Mutating a minibinder against a DsrE family protein

The target was a DsrE family protein from Sulfoacidibacillus, possibly a single domain of it, and the binder was a 90-residue miniprotein.

Target sequence: MGNTTNSKGKMGIMIVSKDEQRVKVALSLALHIQEAPEQDGVSHLEVYLFAEATDLIDHASDEIKQMISELISRGVMVGACKNLVDAYHVHEKAIALNLQVSGANATLGRWANEHYVTLSF

Starting binder sequence: SSEEEELLILSRNILLSLEKAKNEKELKRAGRNNIRTLIAGNYRVISEEFLDRVLEKVREEVKGDKEKLKIVEKIRKFMKEEIKKEREKQ

Structure prediction before any mutation:
């Protein structure tokens, strides 16, 4: 049952796996959410690469890089954990992909305090 | 992290939007989303001054392309409208 509501929430999608099929599902979902009609949309969407997904900064396929680039071109923040970016030695590559490098506790704190609905892949 | 890194990232995100957006609707969406991201992140006091600094970097990158300069002014308008809307929610 649809209703005509103007209320919209915020969503955070955390990608923790480097499994290409799972990553593509998460990114495709983000693109569809961002494209959704007004009644199905969210007021704000973020994507955050964490854990093993940090490896994507160095090793993502061209298709995954293109999906990340498309999200960013639409103004969606795609972030990455500062400590893991440092540990993986991929800071320059993260900048080249236009990722926002930030602490995981700052991102998760913001999501909790601002009442984001969160999904993990 | 630093204000200069945030300026760099936002200016590059806008440049990417200029490259990929097919129409004014997509540009407006990109502008709105970028402003909402800055507000949600609490990275800076959201100000027209900061936005103007970001757009100065964008204009420098596209100088010599009159059509892209016109588009930059359109996205500036959209982003300033979003700043006003976000301030009114407080």
């Amino acid at each position: 049952m649809g209703n005509t509501t103007n209320s919209k929430g915020k969503m955070g999608i955390m990608i923790v796996s480097k499994d290409e099929q799972r990553v593509k599902v998460a990114l495709s979902l983000a693109l569809h959410i961002q494209e959704a009609p007004e009644q199905d949309g969210v007021s704000h969407l973020e994507v955050y690469l964490f854990a093993e997904a940090t490896d994507l900064i160095d090793h993502a396929s061209d298709e995954i890089k293109q999906m990340i680039s498309e999200l960013i071109s639409r103004g969606v923040m795609v972030g990455a954990c500062k400590n893991l970016v440092d540990a993986y030695h991929v800071h320059e590559k993260a900048i080249a992909l236009n990722l926002q490098v930030s602490g995981a506790n700052a991102t998760l704190g913001r999501w909790a305090n601002e009442h984001y609905v969160t999904l993990s892949f | 992290s630093s204000e200069e890194e945030e300026l760099l990232i936002l200016s590059r995100n806008i440049l990417l939007s200029l490259e990929k957006a097919k129409n004014e609707k997509e540009l407006k969406r990109a502008g709105r989303n970028n402003i909402r991201t800055l507000i949600a992140g609490n990275y800076r006091v959201i100000s027209e001054e900061f936005l103007d600094r970001v757009l100065e970097k964008v204009r420098e990158e596209v100088k010599g392309d009159k059509e892209k300069l016109k588009i930059v002014e359109k996205i500036r308008k959209f982003m300033k409208e979003e700043i006003k809307k976000e301030r009114e929610k407080q």

The site spanned helices, strands and loops of the target. Binder helix 1 lay against target Ser69, Ile72, Ser73, Ile95 and Asn98, helix 2 ran past target Arg74, Gly75 and His44, and the following loop reached target Gln100. Every structure here is a model, and each gain, loss or tie was estimated by computation, not measured. All mutations were in the binder, and each variant was built on and compared with the incumbent, the best design up to that point.

1. Arg12Leu + Ala30Ile + Asn33Ile gave weaker predicted binding. Arg12 had hydrogen-bonded to target Asn98 and the Ile95 backbone, Asn33 had bonded to the target Arg74 backbone, and Ala30 had rested against that arginine. The variant could not be placed reliably. Leucine and isoleucine side chains cannot form such bonds, a plausible cause, though no one mutation could be blamed.

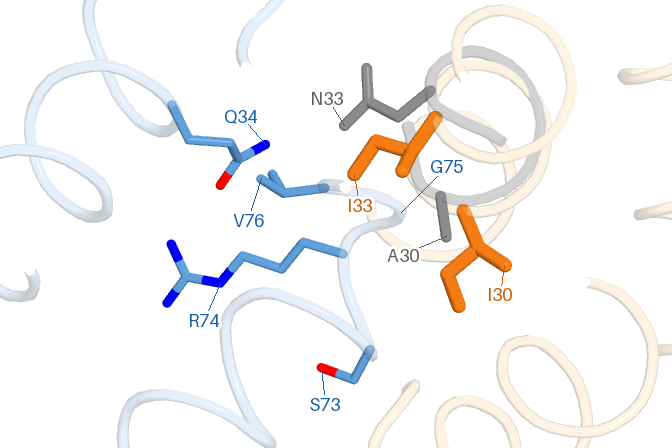
Asn33Ile and Ala30Ile, laid onto the earlier pose near target Arg74 and Gly75, with old side chains gray, new ones orange and target residues blue. Throughout, dashed lines are the polar contacts of just the one model drawn; some don't hold up in repeat predictions, and the text doesn't count them.

2. Arg12Glu + Arg36Trp + Tyr43Phe underperformed in silico, and its binding mode was uncertain. Glutamate could not donate Arg12's bond to the target backbone, and a bulky tryptophan may have been unable to reproduce Arg36's bond to the target Ser43 backbone. Tyr43, which lay against target Gln100, lost only its hydroxyl.

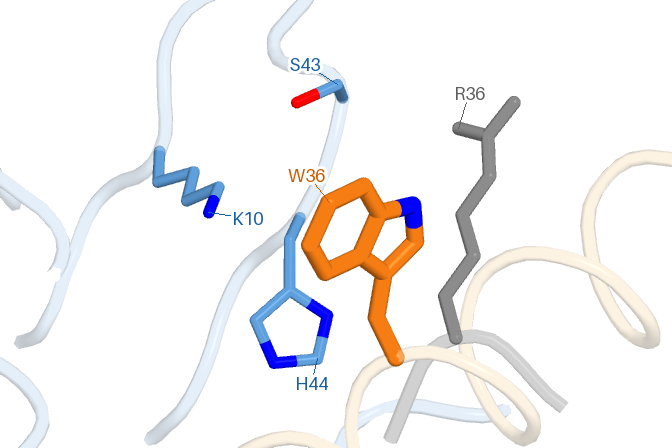
Arg36Trp near target Lys10, Ser43 and His44.

3. Ala40Gly produced a predicted loss. The alanine methyl had touched target His44, and without it no dependable complex emerged. Glycine probably cost both that packing and some stability in helix 2.

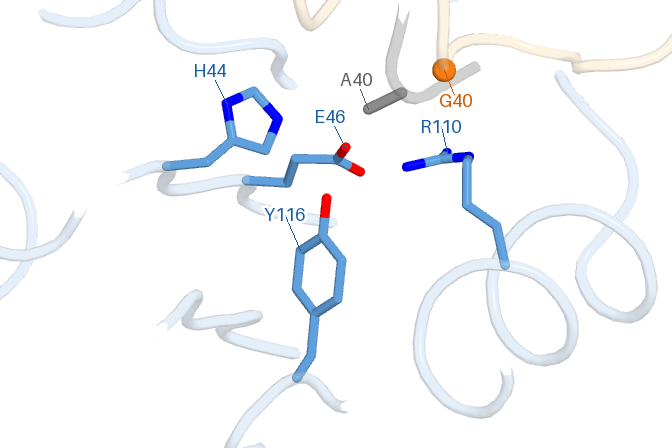
Ala40Gly near target His44 and Glu46.

4. Asn34Gln + Ala40Asn brought a large predicted gain and became the incumbent. Asn34 had only grazed target Gly75, whereas the longer glutamine packed against it. Asn40 kept the contact with target His44 and added hydrogen bonds to target Lys10 and, through its own backbone, target Arg110. An amide seemed to suit this polar patch, though the two mutations were not tested apart. Binder Lys20 meanwhile traded its hydrogen bond to target Ser69 for packing.

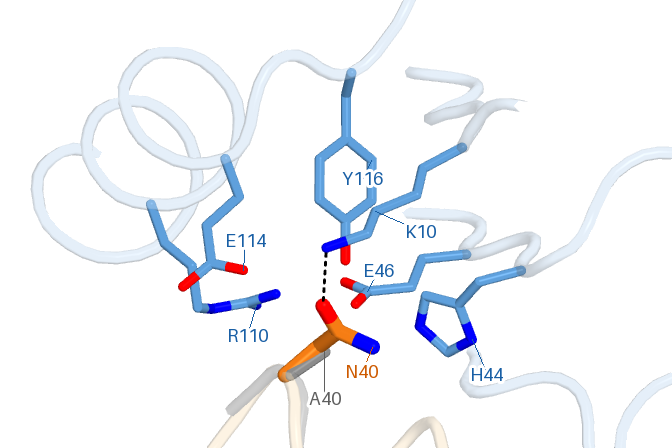
Ala40Asn among target Lys10, His44 and Arg110.

5. With Gln34Lys + Arg36Tyr, predicted binding was much weaker. The mutations replaced the glutamine against target Gly75 and the arginine bonded to the target Ser43 backbone. No trustworthy model showed what the new residues did, but lysine may have brought unwelcome positive charge near target Arg74, and tyrosine lacked arginine's flexibility.

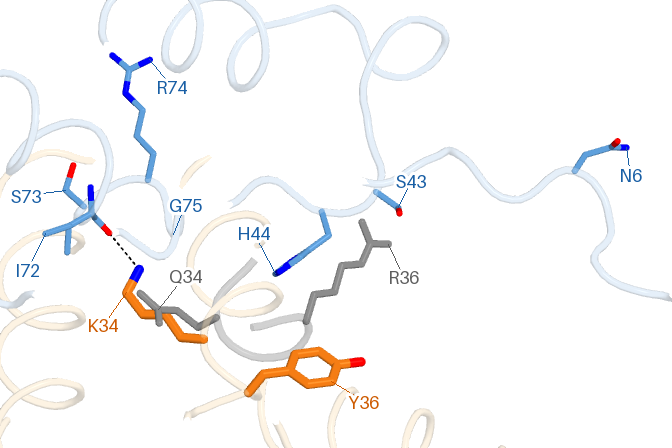
Gln34Lys and Arg36Tyr near target Gly75 and Ser43.

6. Glu5Ala + Ser17Gly + Lys20Leu underperformed badly in silico and left the binder's position unresolved. Glu5 had no lasting target contact in the incumbent, while Ser17 had bonded to the target Ser73 backbone and Lys20 had lain across target Ser69 and Ser73. Glycine was a reasonable suspect, since it removed the bonding hydroxyl and tends to loosen helices.

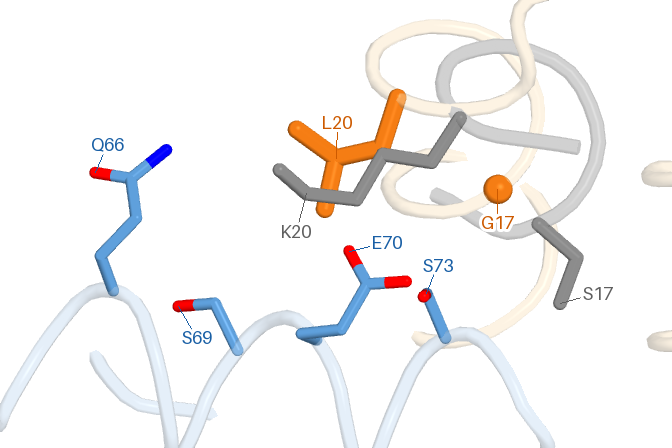
Lys20Leu and Ser17Gly near target Ser69, Glu70 and Ser73.

7. A large predicted loss followed Leu16Tyr + Arg36Lys + Leu38Gln. Leu16 had nestled against target Ser69, Ile72 and Ser73, where a tyrosine ring may have been too big. Lysine kept Arg36's charge but perhaps not its reach to the target Ser43 backbone, and Leu38 had made no persistent contact. The variant docked too uncertainly to check these ideas.

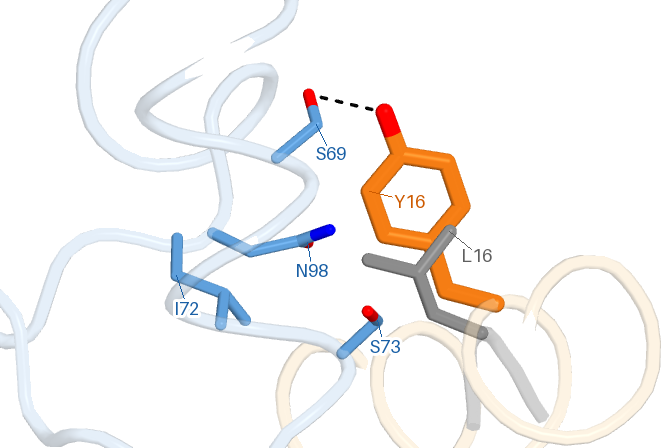
Leu16Tyr beside target Ser69, Ile72 and Ser73.

8. Arg29Lys left predicted binding essentially unchanged, and the incumbent stayed. Lysine made the same hydrogen bond to the target Gln34 backbone as arginine, suggesting that either long, positive donor would serve.

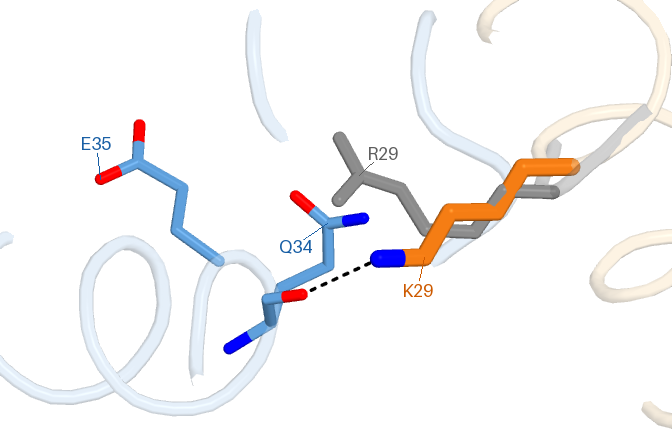
Arg29Lys near target Gln34 and Glu35.

9. Thr37Ser outperformed the incumbent in silico and replaced it. Both residues bonded to the target Gly75 backbone and packed against target Met77, so the contacts did not explain the gain. Shedding the methyl may have eased a tight fit, or favored the helix by removing a branch close to the backbone.

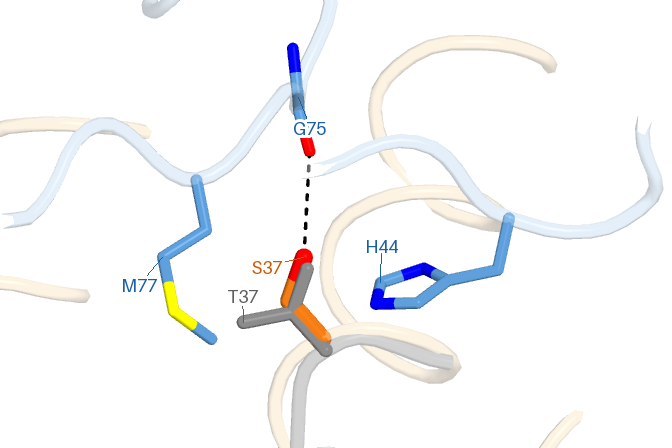
Thr37Ser beside target Gly75 and Met77.

10. Glu6Gln + Lys20Leu + Asn42Tyr made no appreciable predicted difference and was not kept. Gln6 preserved the hydrogen bond to target Gln100. Leu20 still touched target Ser73 but not Ser69, and Tyr42 exchanged a bond to target Arg110 for packing on target Ser102. Elsewhere, binder Arg12 gained packing on target Asn98, and binder Gln34 bonded to the target Ile72 backbone. Gains and losses may have cancelled.

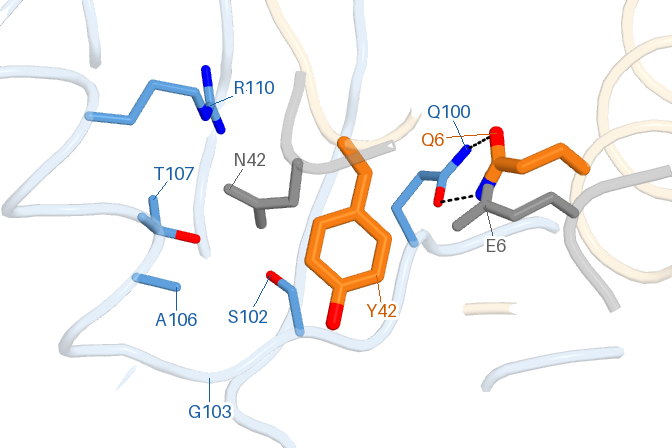
Asn42Tyr and Glu6Gln near target Ser102, Arg110 and Gln100.

11. Predicted binding was weaker for Glu6Gln + Asn33Arg + Ser37Thr. Gln6 again held target Gln100, and Arg33 kept the asparagine's contacts with target Arg74 and Gly75 while adding bonds and packing to target Gln34. Thr37, however, touched target Met77 without bonding to the Gly75 backbone. Undoing the earlier serine gain probably contributed, and the extra arginine contacts did not rescue the variant.

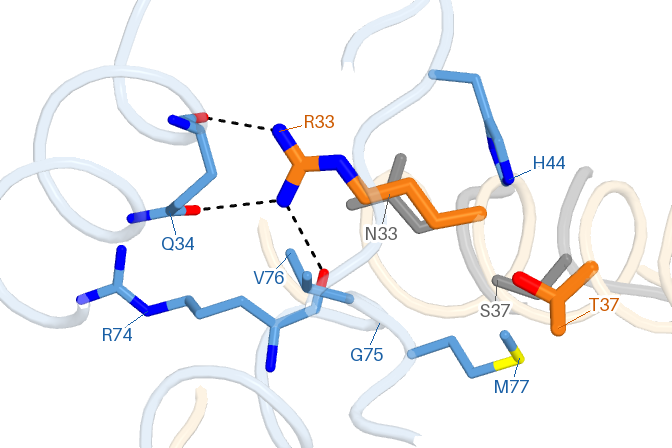
Asn33Arg and Ser37Thr near target Gln34, Arg74, Gly75 and Met77.

12. Arg29Glu + Asn33Met gave a steep predicted loss, with no credible docked arrangement. Arg29 had only brushed target Gln34, Glu35 and Arg74 in this incumbent, but a negative charge there might have been repelled by that glutamate. Methionine could not replace Asn33's hydrogen bond to the target Arg74 backbone.

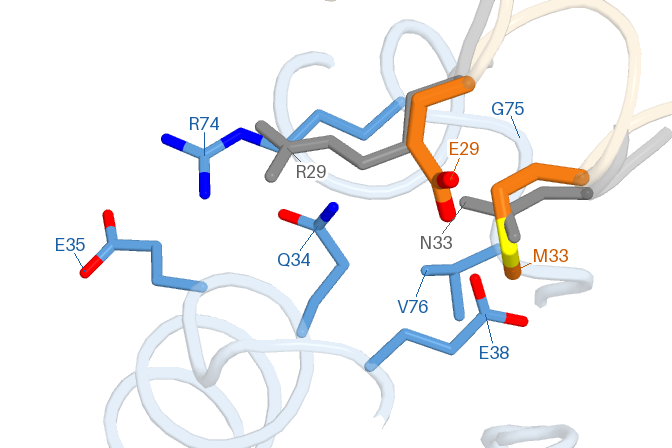
Asn33Met and Arg29Glu, laid onto the earlier pose near target Gln34, Glu35 and Arg74.

13. Glu6Gln + Leu38Gln + Ser47Thr strengthened predicted binding, and all three mutations were carried forward. Gln6 retained the bond to target Gln100, Gln38 came just within reach of that residue, and position 47 still had no stable target contact. Binder Arg12 again packed on target Asn98, and binder Gln34 bonded to the target Ile72 backbone. These contacts had also appeared in the neutral variant 10, so the source of the gain remained unclear.

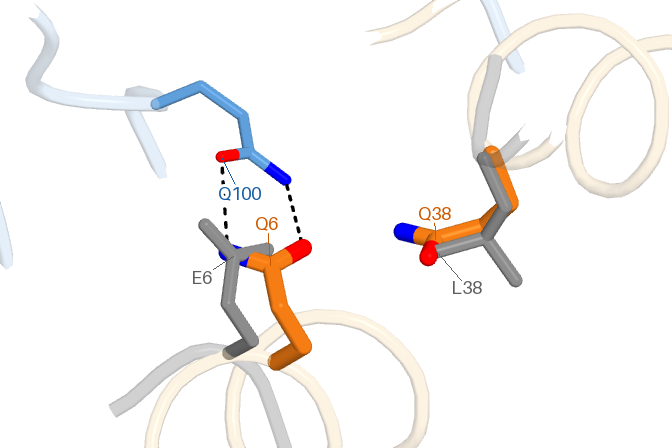
Glu6Gln and Leu38Gln near target Gln100.

14. Gln6His underperformed the new incumbent in silico. Histidine scarcely reached target Gln100, and the hydrogen bond disappeared. Binder Ile9 also lost its packing there, and binder Gln34 let go of target Ile72 and Gly75, although binder Glu5 gained a bond to target His91. The stiffer ring apparently could not meet its partner as glutamine and glutamate had.

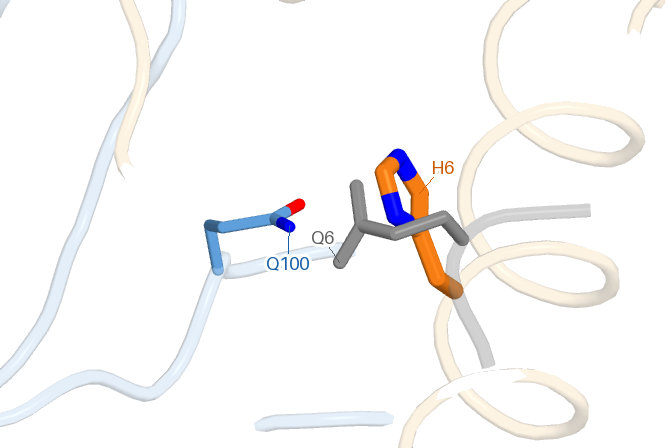
Gln6His beside target Gln100.

15. For Gln6Glu + Arg12Lys + Asn42Asp, predicted binding was far weaker. Glu6 hardly touched target Gln100, despite having bonded to it in earlier designs. Lys12 packed on target Asn98 but lost the arginine's bonds to it and to the Ile95 backbone. Asn42 had by now bonded to target Ser102, Thr107 and Arg110, which aspartate only skimmed, perhaps because it cannot donate hydrogen bonds as an amide does. The Ile9 and Gln34 contacts of the binder fell away as well.

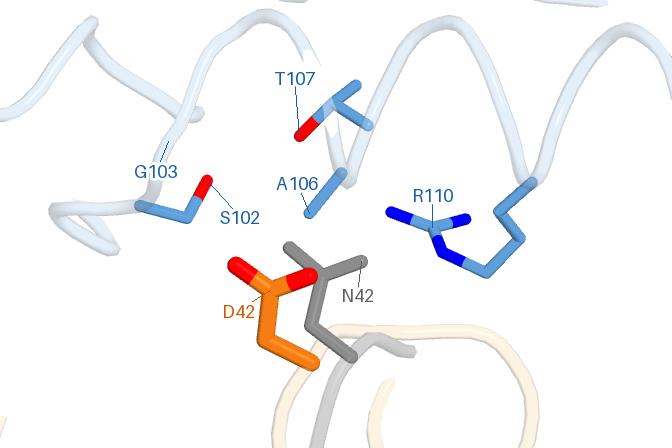
Asn42Asp near target Ser102, Thr107 and Arg110.

16. Ser37Thr + Asn42Glu caused a large predicted loss. The binder shifted on the target: Thr37 bonded to target Gln100 instead of the Gly75 backbone, and Glu42 kept none of the asparagine's contacts. Binder Tyr43 found target His44 and Met77, but binder Ile9, Lys20 and Arg29 lost packing. Nearby target Arg110 was evidently not enough to hold an acid at position 42.

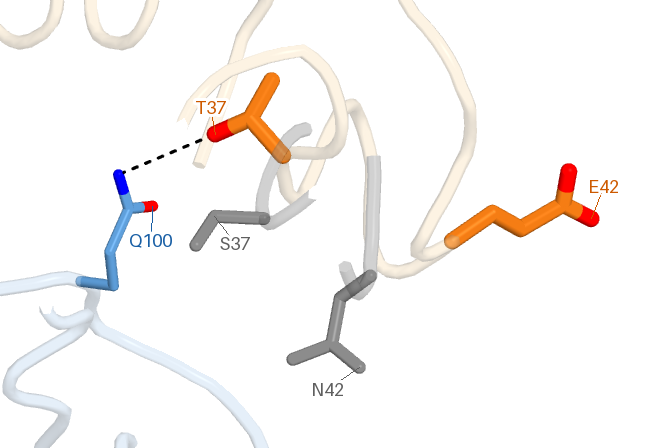
Ser37Thr and Asn42Glu with target Gln100, the old binder laid onto the new pose.

17. Arg12Lys + Arg29Tyr + Ala30Gly fell far short of the incumbent in silico. Lys12 bonded to the target Ile95 backbone but missed Asn98. Tyr29 gave up the arginine's packing on target Glu35 and its bonds to the Gln34 and Ala36 backbones, while Gly30 no longer touched target Arg74. Binder Gln6 also lost target Gln100. Scattered new contacts, including binder Glu5 with target His91, apparently did not compensate.

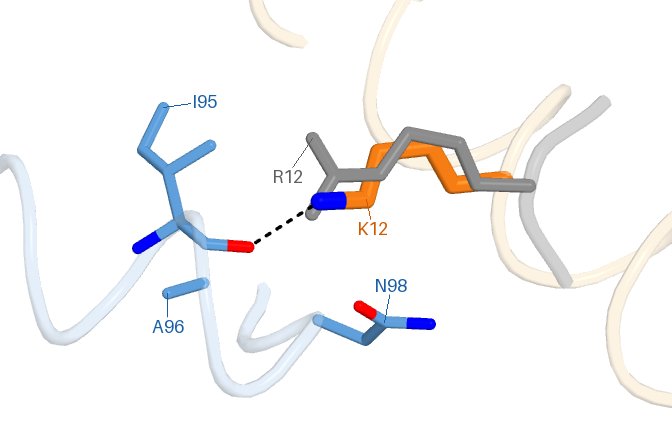
Arg12Lys near target Ile95, Ala96 and Asn98.

The best design overall was variant 13, carrying Glu6Gln + Asn34Gln + Thr37Ser + Leu38Gln + Ala40Asn + Ser47Thr. Its predicted binding was far stronger than that of the start, and its interface was modelled with confidence.

Final binder sequence: SSEEEQLLILSRNILLSLEKAKNEKELKRAGRNQIRSQINGNYRVITEEFLDRVLEKVREEVKGDKEKLKIVEKIRKFMKEEIKKEREKQ

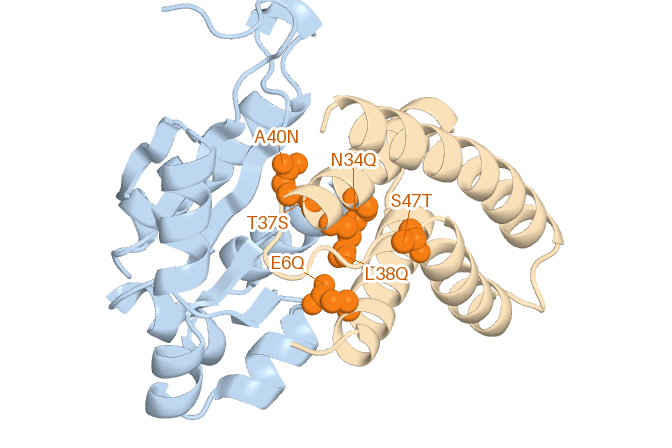
The final complex, with the target pale blue, the binder pale orange and side chains that differ from the start as orange spheres.

The predictions favored a largely polar binder that hydrogen-bonded to the target's exposed backbone. On binder helix 1, they favored Gln6 for target Gln100, Arg12 for target Ile95 and Asn98, an aliphatic Leu16 against target Ile72, and the Ser17 hydroxyl for target Ser73. On binder helix 2, they favored arginine or lysine at 29, a small Ala30, amides at 33 and 34 and serine at 37 along the target's Ile72 to Gly75 stretch, with Arg36 reaching target Ser43. Binder Asn40 and Asn42 engaged the polar region around target Lys10, Ser102 and Arg110, and binder Lys20 and Arg44 formed salt bridges with target Glu70 and Glu114.

The clearest things to avoid, each isolated by a single mutation, were histidine at binder position 6, threonine at 37 and glycine at 40. The predictions also disfavored variants with other helix glycines, acids at 12, 29 or 42, hydrophobic residues at 33, tyrosine at 16, or any tested replacement for Arg12 or Arg36, although those mutations always came in combination.